Scientist: The target is a haemolysin activator HlyB C-terminal domain-containing protein from Gammaproteobacteria.

Target sequence: MVHRDALSKTSLSVGLAHLRTNNYIDGSRLDVSSHRLSELQWGINHGRRVGSAFVNVDLGMQSGIGLLDAQAEDERDRFGNRQANARYRKYTATVSYLQPFTLWGESFSFTSLATGQRSEDMLFSPQRMSLGGSSSVRGFKDQQLNGDSGGYWRNDLRWSRPVLVDWLRPAFGEYGVSLGYDQGVIRNDRYNGTTHGRVSSNSVELFARGKHVSTSVTFAHSLERPAVMSEREAPIYFRMDFYL

Starting nanobody, numbered sequentially along its chain: EVQLVESGGGLVQPGGSLTLSCAASGFTIGDFSTAWYRQAPGKKRELVAGISRYGRTKYMDSVKGRFTISRDNAKNSVYLQMNSLRAEDTAVYYCATALVVPDDGVFNEKYMALWGQGTLVTVSS

Predicted complex (target, then binder):
């Protein structure tokens, strides 16, 4: 379902997904870590212009159900301990913001994304939130913080300029710098003890982009970390892509 | 003003070809990941193809080999070349751009912040 006007668009969605994960050791299926899940999905998405900026809000709910060959599991094991089960409920929310602007005659853009999920249930790994990596908190590559509830907030300030040298333009059409700041938090009070933690990072990306080649390098650095993430990290992400 | 405008939709016979265009204004499309989604009546919106800010592409299985997504940074536009069209490809096609860069090859709808108005593609005899 879609509602639209001159400054905004609203969408409603309903879906059903069947998710199957099989893990193997020495060619045999490892049943303990293998999952079959059926998930009823609801969503609402709203995007709108605010002046020269654009804002999007996405809200969702995901319910594990016992249909379509989904595995059946109890909320508690035979000893009364909480365990992950195929009947779960998870709520998600994502807010995105884009603000282009000009300063000192140069083109900039600011983007911000905050996303989170909340669940009262113990979730299987595919449904849990994981913090760490280029998609969430960039300063942590080898260490991750996982949980049933949590979120992250990514911020990027980007500057770009066209290449003015004619013979370089086909290969390096534009170049620039992006400064990043990320935060993340995990609240995991329903899974084998009370675990929570906060992570943050900053980063600098140098990039160049042309018609047929794109390159970038990102230097990230861990800032805040909980005690379980004992090591500071300063990951480097490098990428070169060739296309059309 | 920040917007995406799709064009190129229309009526085409099965086996025909069509090129969809997505033109960005108010921002540089190459700074972000862009994807084409489609929605047939009574069905959920589904990812058709995506192109990351680094140029990596992803396609849904049913269109792989038939559709090609590309980006022209000089024209600030993304294209979807659709070949060998089938009746099941009939839908409204939407262009969408993520405001934050996810991992390459992940085009989750929840990260798609800016959406175009849509362009109708009808594949019919």
């Amino acid at each position: 379902m879609v509602h639209r006007d001159a400054l905004s668009k609203t969408s409603l969605s309903v879906g059903l997904a069947h998710l199957r994960t099989n893990n193997y050791i020495d060619g045999s299926r490892l049943d303990v870590s293998s999952h079959r899940l059926s998930e009823l999905q609801w969503g609402i998405n709203h995007g709108r212009r605010v002046g020269s900026a654009f804002v999007n809000v996405d809200l969702g709910m995901q319910s594990g159900i016992g249909l379509l060959d989904a595995q059946a599991e109890d909320e508690r094991d035979r000893f009364g301990n909480r365990q992950a089960n195929a009947r779960y409920r998870k709520y998600t929310a994502t807010v995105s913001y884009l603000q282009p602007f000009t300063l000192w005659g140069e083109s900039f853009s600011f983007t911000s994304l905050a996303t989170g999920q909340r669940s009262e249930d113990m979730l299987f790994s595919p449904q849990r939130m994981s913090l760490g990596g280029s998609s969430s908190v960039r300063g942590f590559k080898d260490q991750q913080l996982n949980g049933d509830s949590g979120g992250y907030w990514r911020n990027d300030l980007r500057w770009s300029r066209p290449v003015l040298v004619d013979w370089l333009r086909p290969a390096f059409g534009e170049y620039g710098v992006s400064l990043g700041y990320d935060q993340g938090v995990i609240r995991n009070d329903r899974y084998n003890g009370t675990t929570h933690g906060r992570v943050s990072s900053n980063s600098v990306e140098l990039f160049a982009r042309g018609k047929h080649v794109s390159t970038s390098v990102t230097f990230a650095h861990s800032l805040e970390r909980p005690a379980v993430m004992s090591e500071r990290e300063a990951p480097i992400y490098f990428r070169m892509d060739f296309y059309l | 003003e920040v917007q995406l405008v799709e064009s190129g939709g229309g009526l085409v016979q099965p086996g025909g070809s069509l090129t969809l265009s997505c033109a960005a204004s108010g921002f540089t499309i190459g700074d972000f990941s862009t994807a084409w989604y489609r929605q047939a009546p009574g069905k959920k919106r589904e990812l058709v193809a995506g192109i990351s800010r680094y140029g990596r592409t992803k396609y849904m299985d049913s269109v792989k080999g038939r559709f090609t997504i590309s980006r022209d940074n000089a024209k600030n536009s993304v294209y979807l070349q659709m070949n060998s069209l089938r009746a099941e490809d009939t839908a409204v096609y939407y262009c969408a751009t993520a405001l934050v860069v996810p991992d390459d090859g992940v085009f989750n709808e929840k990260y798609m912040a800016l959406w175009g108005q849509g362009t109708l593609v009808t594949v019919s005899s």

Colleague: Every structure and outcome here comes from computation, not measurement.

Scientist: Binder V100, in CDR3, rests against target L113 and R154. What would you expect from V100E?

Colleague: Roughly unchanged binding is predicted, so the starting design stays as the reference. The glutamate only grazes target L113 and R158, and it forms no salt bridge despite the nearby arginines.

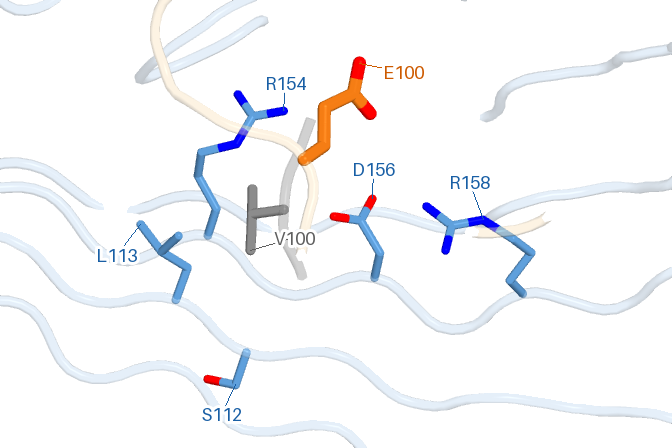
V100E beside target L113, R154 and R158, with the old side chain gray, the new one orange and target residues blue. These views use one predicted model apiece and draw its polar contacts as dashes; the text goes by what most predictions agree on, which may be fewer bonds.

Scientist: Binder G55, in CDR2, just brushes target Y243. Would G55I make a poorer binder?

Colleague: No, it is predicted to be about as good. Isoleucine lies against target D241 and Y243, so there seems to be room, but the added contact brings no clear benefit. The reference stays.

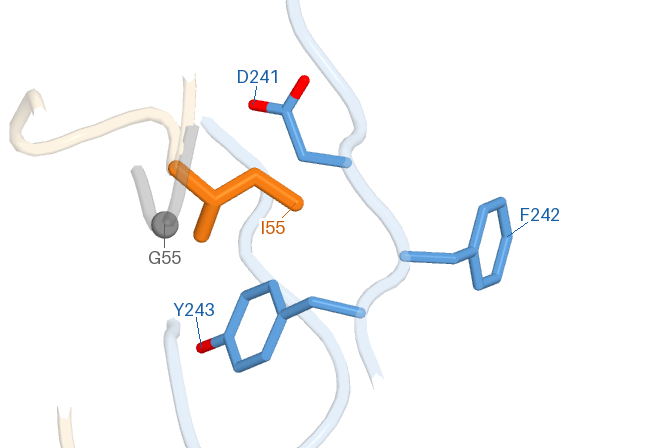
G55I with target D241, F242 and Y243.

Scientist: Binder D104, in CDR3, has no consistent partner on the target. Your verdict on D104Y: tighter, looser or the same?

Colleague: Looser, by prediction, so aspartate stays. The candidate cannot be placed reliably on the target, and the contacts don't explain why.

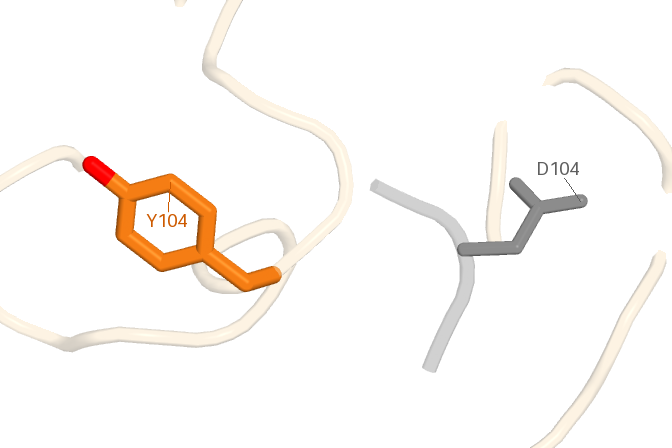
D104Y, with the old binder laid onto the new pose and no target residue near enough to draw.

Scientist: Binder D103 touches target S135 and hydrogen-bonds to it, including through the backbone. Does D103M tighten or loosen binding?

Colleague: Seemingly neither in the predictions, and the reference holds. Methionine still touches S135 but loses the hydrogen bonds. Binder V100 gains contact with target T111, while binder R56 loses its salt bridge to target D241. Those polar links may be dispensable, or offset by packing.

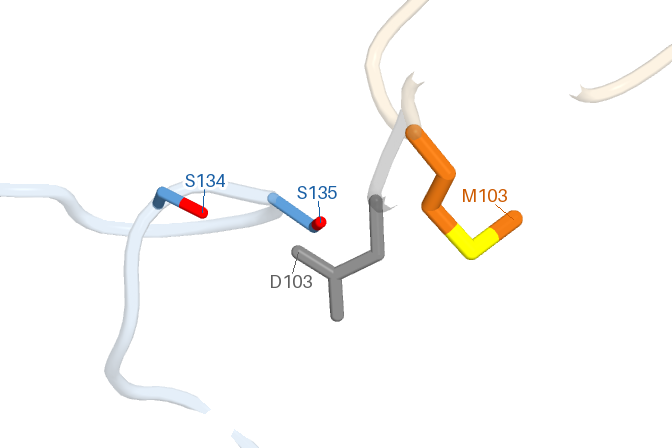
D103M with target S134 and S135.

Scientist: Binder L114, in CDR3, sits against target F54. What would you expect from L114K?

Colleague: Expect much weaker binding, with no dependable pose. A charged lysine probably makes a poor substitute for leucine against a nonpolar aromatic ring. L114 stays.

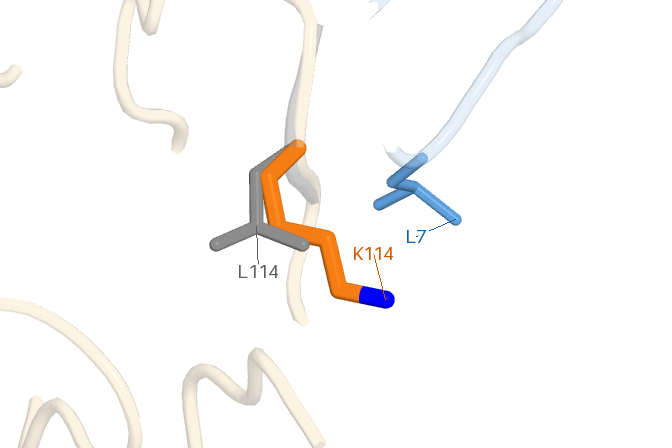
L114K with target L7, the old binder laid onto the new pose.

Scientist: Binder V101, also in CDR3, makes no lasting target contact. Suppose it becomes V101R. Is that a poorer binder?

Colleague: Yes, it is predicted to be poorer and is dropped. Its placement is uncertain, but this part of the target is rich in arginines, which may repel another positive charge.

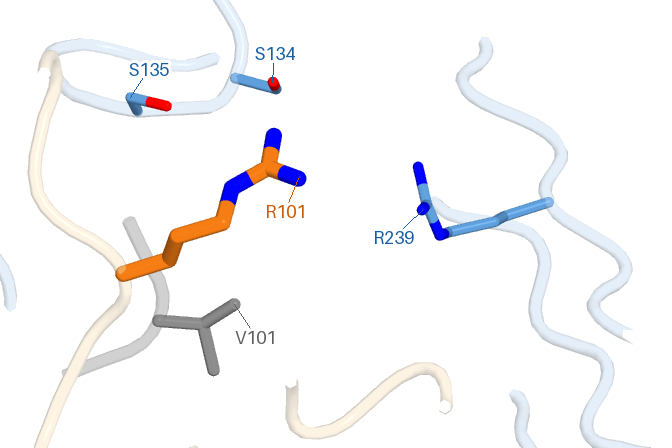
V101R with target S134, S135 and R239.

Scientist: Binder D31, in CDR1, lies against target R158 and forms salt bridges with it and R209, though the target's acidic E174 is close. Is D31E tighter, looser or the same?

Colleague: Looser, as computed, and without a settled pose. Glutamate keeps the charge but adds a carbon, so the acid's exact reach probably matters. D31 stays.

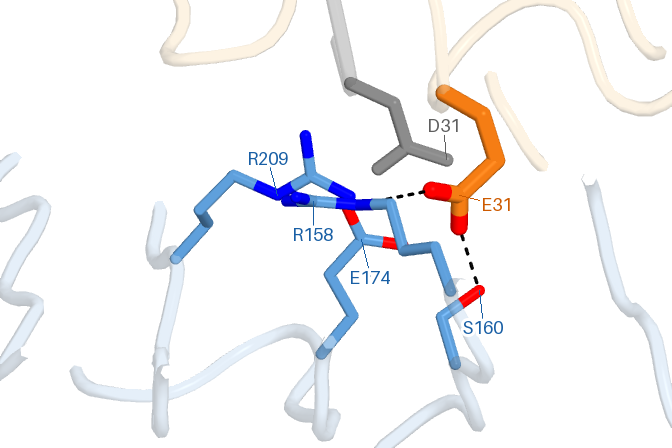
D31E with target R158, E174 and R209.

Scientist: Binder R56, in CDR2, touches target D241 and R239, forming a salt bridge with the first while sharing the second's charge. With R56Y, is binding tightened or loosened?

Colleague: Loosened, by the look of the prediction, so R56 remains. No reliable arrangement emerges. Losing the pairing with D241 may contribute, or the rigid ring may fit less well than a flexible arginine.

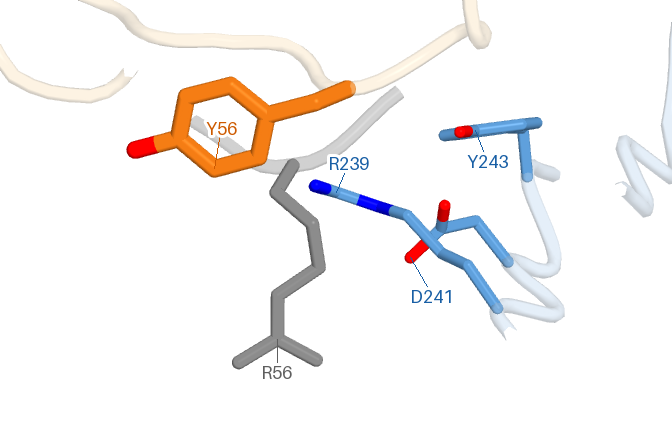
R56Y with target R239, D241 and Y243.

Scientist: Binder L99, in CDR3, lies along the target strand at S96, Y97 and L98. What would you expect from L99F?

Colleague: Expect stronger binding, probably, and this candidate becomes the reference. Phenylalanine keeps target L98 and reaches target F54, so the larger ring plausibly covers this hydrophobic patch better. Binder V100 adds contacts with target S96 and T111, and binder V2 trades target P100 for F54, although binder R53 loses its salt bridge to target E205.

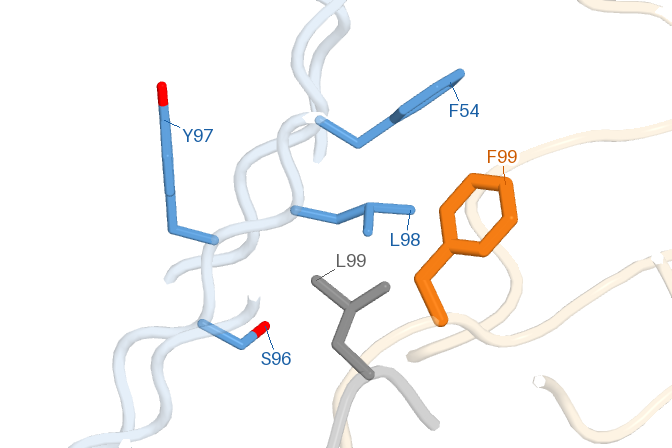
L99F with target F54, S96, Y97 and L98.

Scientist: In this reference, binder D31 still pairs with target R158 and R209. Would D31P make a poorer binder?

Colleague: Yes, far poorer in the predictions, so it is set aside. There is no trustworthy pose. Proline cannot form those salt bridges, and its ring may also distort CDR1.

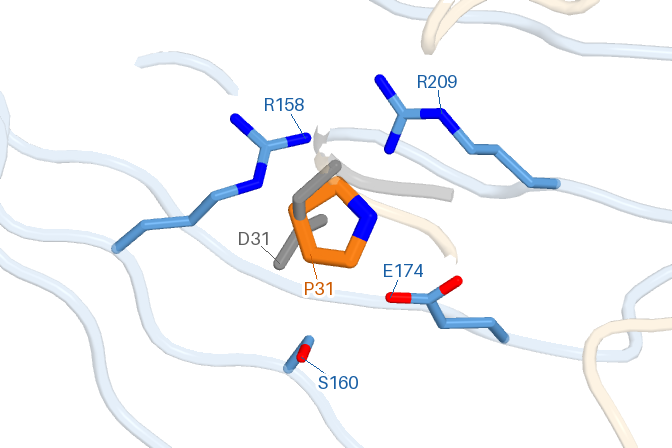
D31P with target R158, E174 and R209.

Scientist: Binder V100 now nestles against target S96, T111 and L113. What is your verdict on V100L?

Colleague: Much looser predicted binding, so valine stays. The candidate finds no convincing placement. Size alone is an incomplete explanation, since glutamate is tolerated in the starting design. Perhaps leucine's forked end fits badly, or the neighbouring binder F99 leaves less room to adjust.

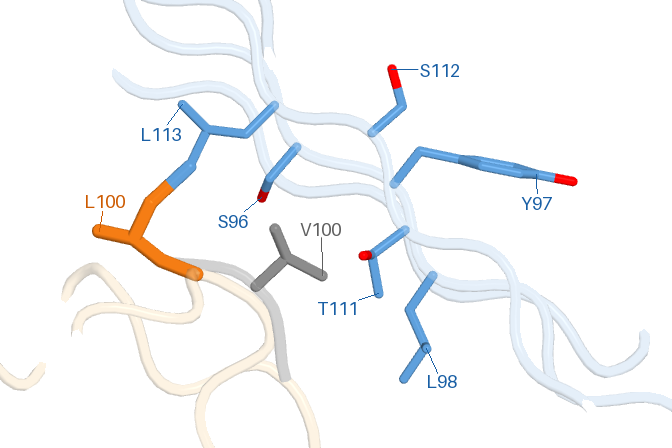
V100L with target S96, T111 and L113.

Scientist: Back to binder D31 and its partners, target R158 and R209. Does D31Y tighten or loosen binding?

Colleague: It loosens modelled binding greatly and leaves the pose unresolved. Tyrosine presumably gives up the charge pairing while adding awkward bulk. The reference is unchanged.

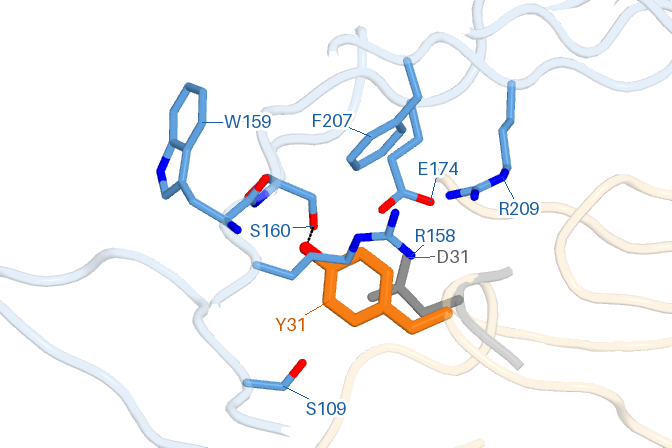
D31Y with target R158, E174, F207 and R209.

Scientist: What would you expect from D31S, which puts a small polar residue in place of the aspartate bridging those target arginines?

Colleague: Expect weaker binding, likely, so D31 is kept. Serine makes only glancing contact with target R158 and E174, and the salt bridges are gone. Together, the changes here suggest a need for both negative charge and aspartate's short reach.

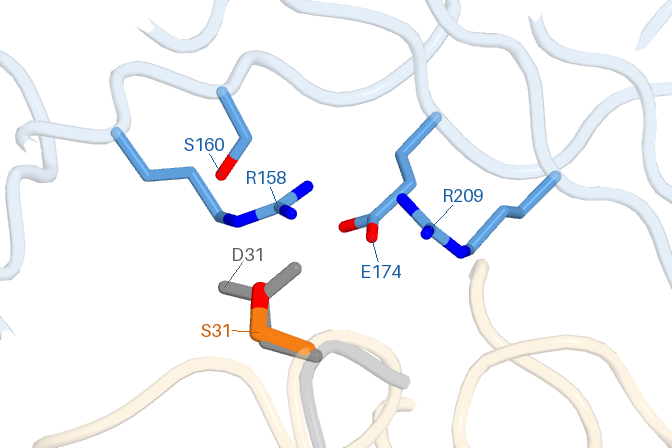
D31S with target R158, E174 and R209.

Scientist: Binder P102, in CDR3, only skims target T94, L113 and Y152. Suppose P102D were present. Would the binder be poorer?

Colleague: No, it is predicted to be better and becomes the reference, with L99F retained. The aspartate forms a salt bridge with target R154. The pose also shifts: binder F27 meets target L98, binder R53 regains target E205, and binder Y54 hydrogen-bonds to target S216. Meanwhile binder V100 leaves target S96 and T111, and binder K110 leaves target D58. The new charge pair may explain the gain, but so may freeing the loop from proline.

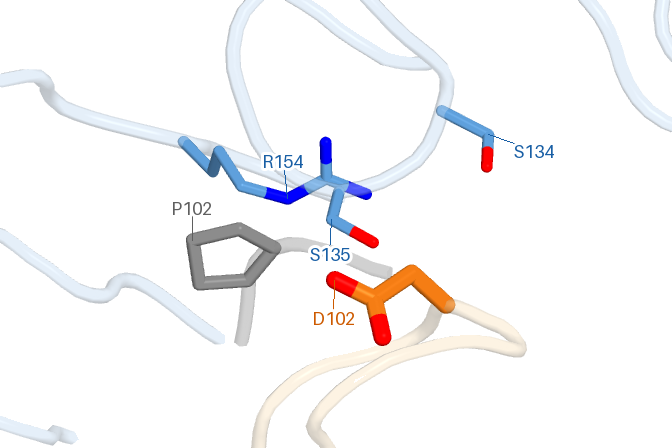
P102D with target S134, S135 and R154, the old binder laid onto the new pose.

Scientist: Binder V101 now touches target D156. Is V101D tighter, looser or the same?

Colleague: Tighter, by prediction, so it joins L99F+P102D in the reference. D101 forms salt bridges with target R154 and R158, which probably outweigh having the target's E205 nearby. Binder D31 gains a backbone hydrogen bond to target R158 and is no longer close to target E174, while binder Y54 loses its hydrogen bond to target S216. A preference for negative charge here would also fit the V101R result.

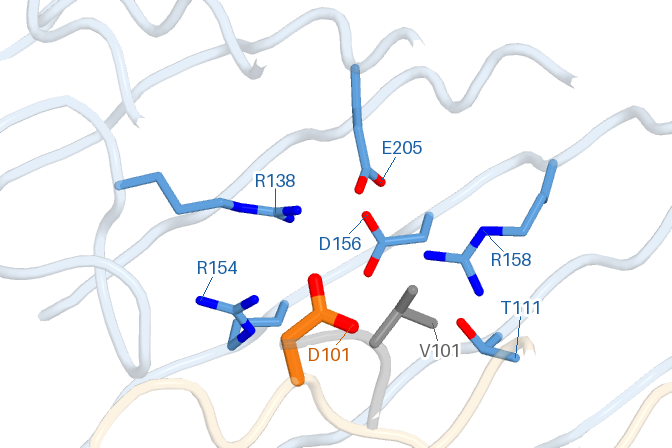
V101D with target R154, D156, R158 and E205.

Scientist: Binder F99 now spans target F54, S96, Y97, L98 and T111. With F99S, is binding tightened or loosened?

Colleague: Greatly loosened, the prediction says, so F99 stays. Serine keeps target S96 and makes a backbone hydrogen bond to T111, but loses the hydrophobic contacts. Binder A113 lets go of target N56, and binder F27 moves from target L98 to P100. New hydrogen bonds from binder T28 and D31 to target S107 and S160, respectively, apparently cannot make up for the missing ring.

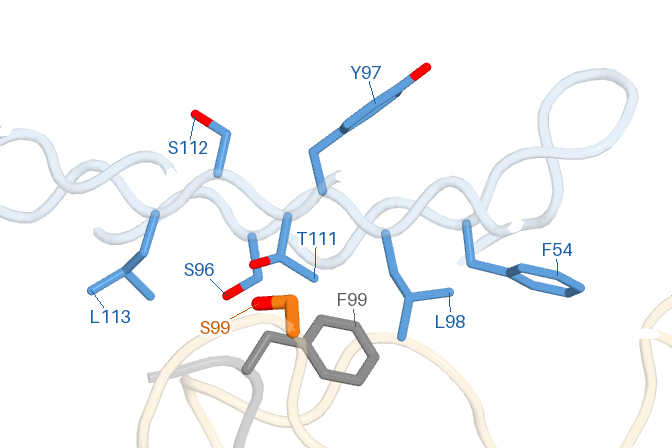
F99S with target F54, S96, L98 and T111.

Scientist: Which candidate ranks highest overall?

Colleague: L99F+V101D+P102D. Its predicted binding is far better than the starting design's, with moderate confidence in the modelled interface.

Its sequence: EVQLVESGGGLVQPGGSLTLSCAASGFTIGDFSTAWYRQAPGKKRELVAGISRYGRTKYMDSVKGRFTISRDNAKNSVYLQMNSLRAEDTAVYYCATAFVDDDDGVFNEKYMALWGQGTLVTVSS

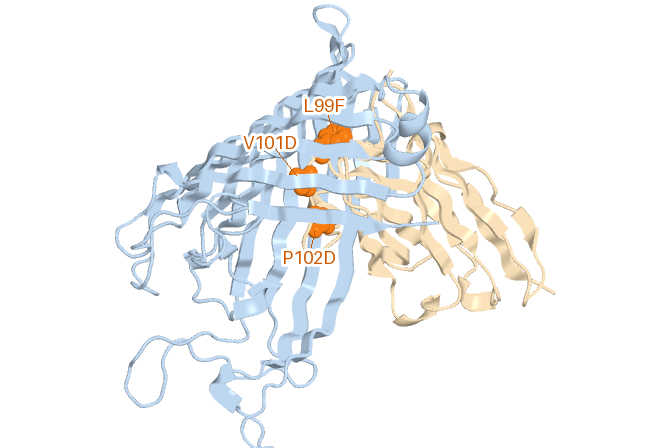
The whole complex with L99F+V101D+P102D, target pale blue and binder pale orange, with the changed side chains as orange spheres.

Scientist: So what does this target want from a binder?

Colleague: The predictions favor hydrophobic cover over target F54 and L98. At binder position 99, phenylalanine beats leucine, and serine fares badly. Binder 114 is better as leucine than as a charged lysine. Binder V2, F27 and F32 also touch that patch, though no change tests them.

They also favor short acidic side chains facing target R154, R158 and R209, with aspartate at binder 31 and 101. Aspartate is preferred to proline at 102 too, although its salt bridge does not persist in the best design, where binder D101 pairs with target R154.

Keep the binder's compact V100, along with R56 and D104, while positions 55 and 103 each tolerate the hydrophobic change tried. The predictions argue against positive charge at binder 101 or 114, leucine at 100, tyrosine at 56 or 104, and every replacement tried for D31, even glutamate.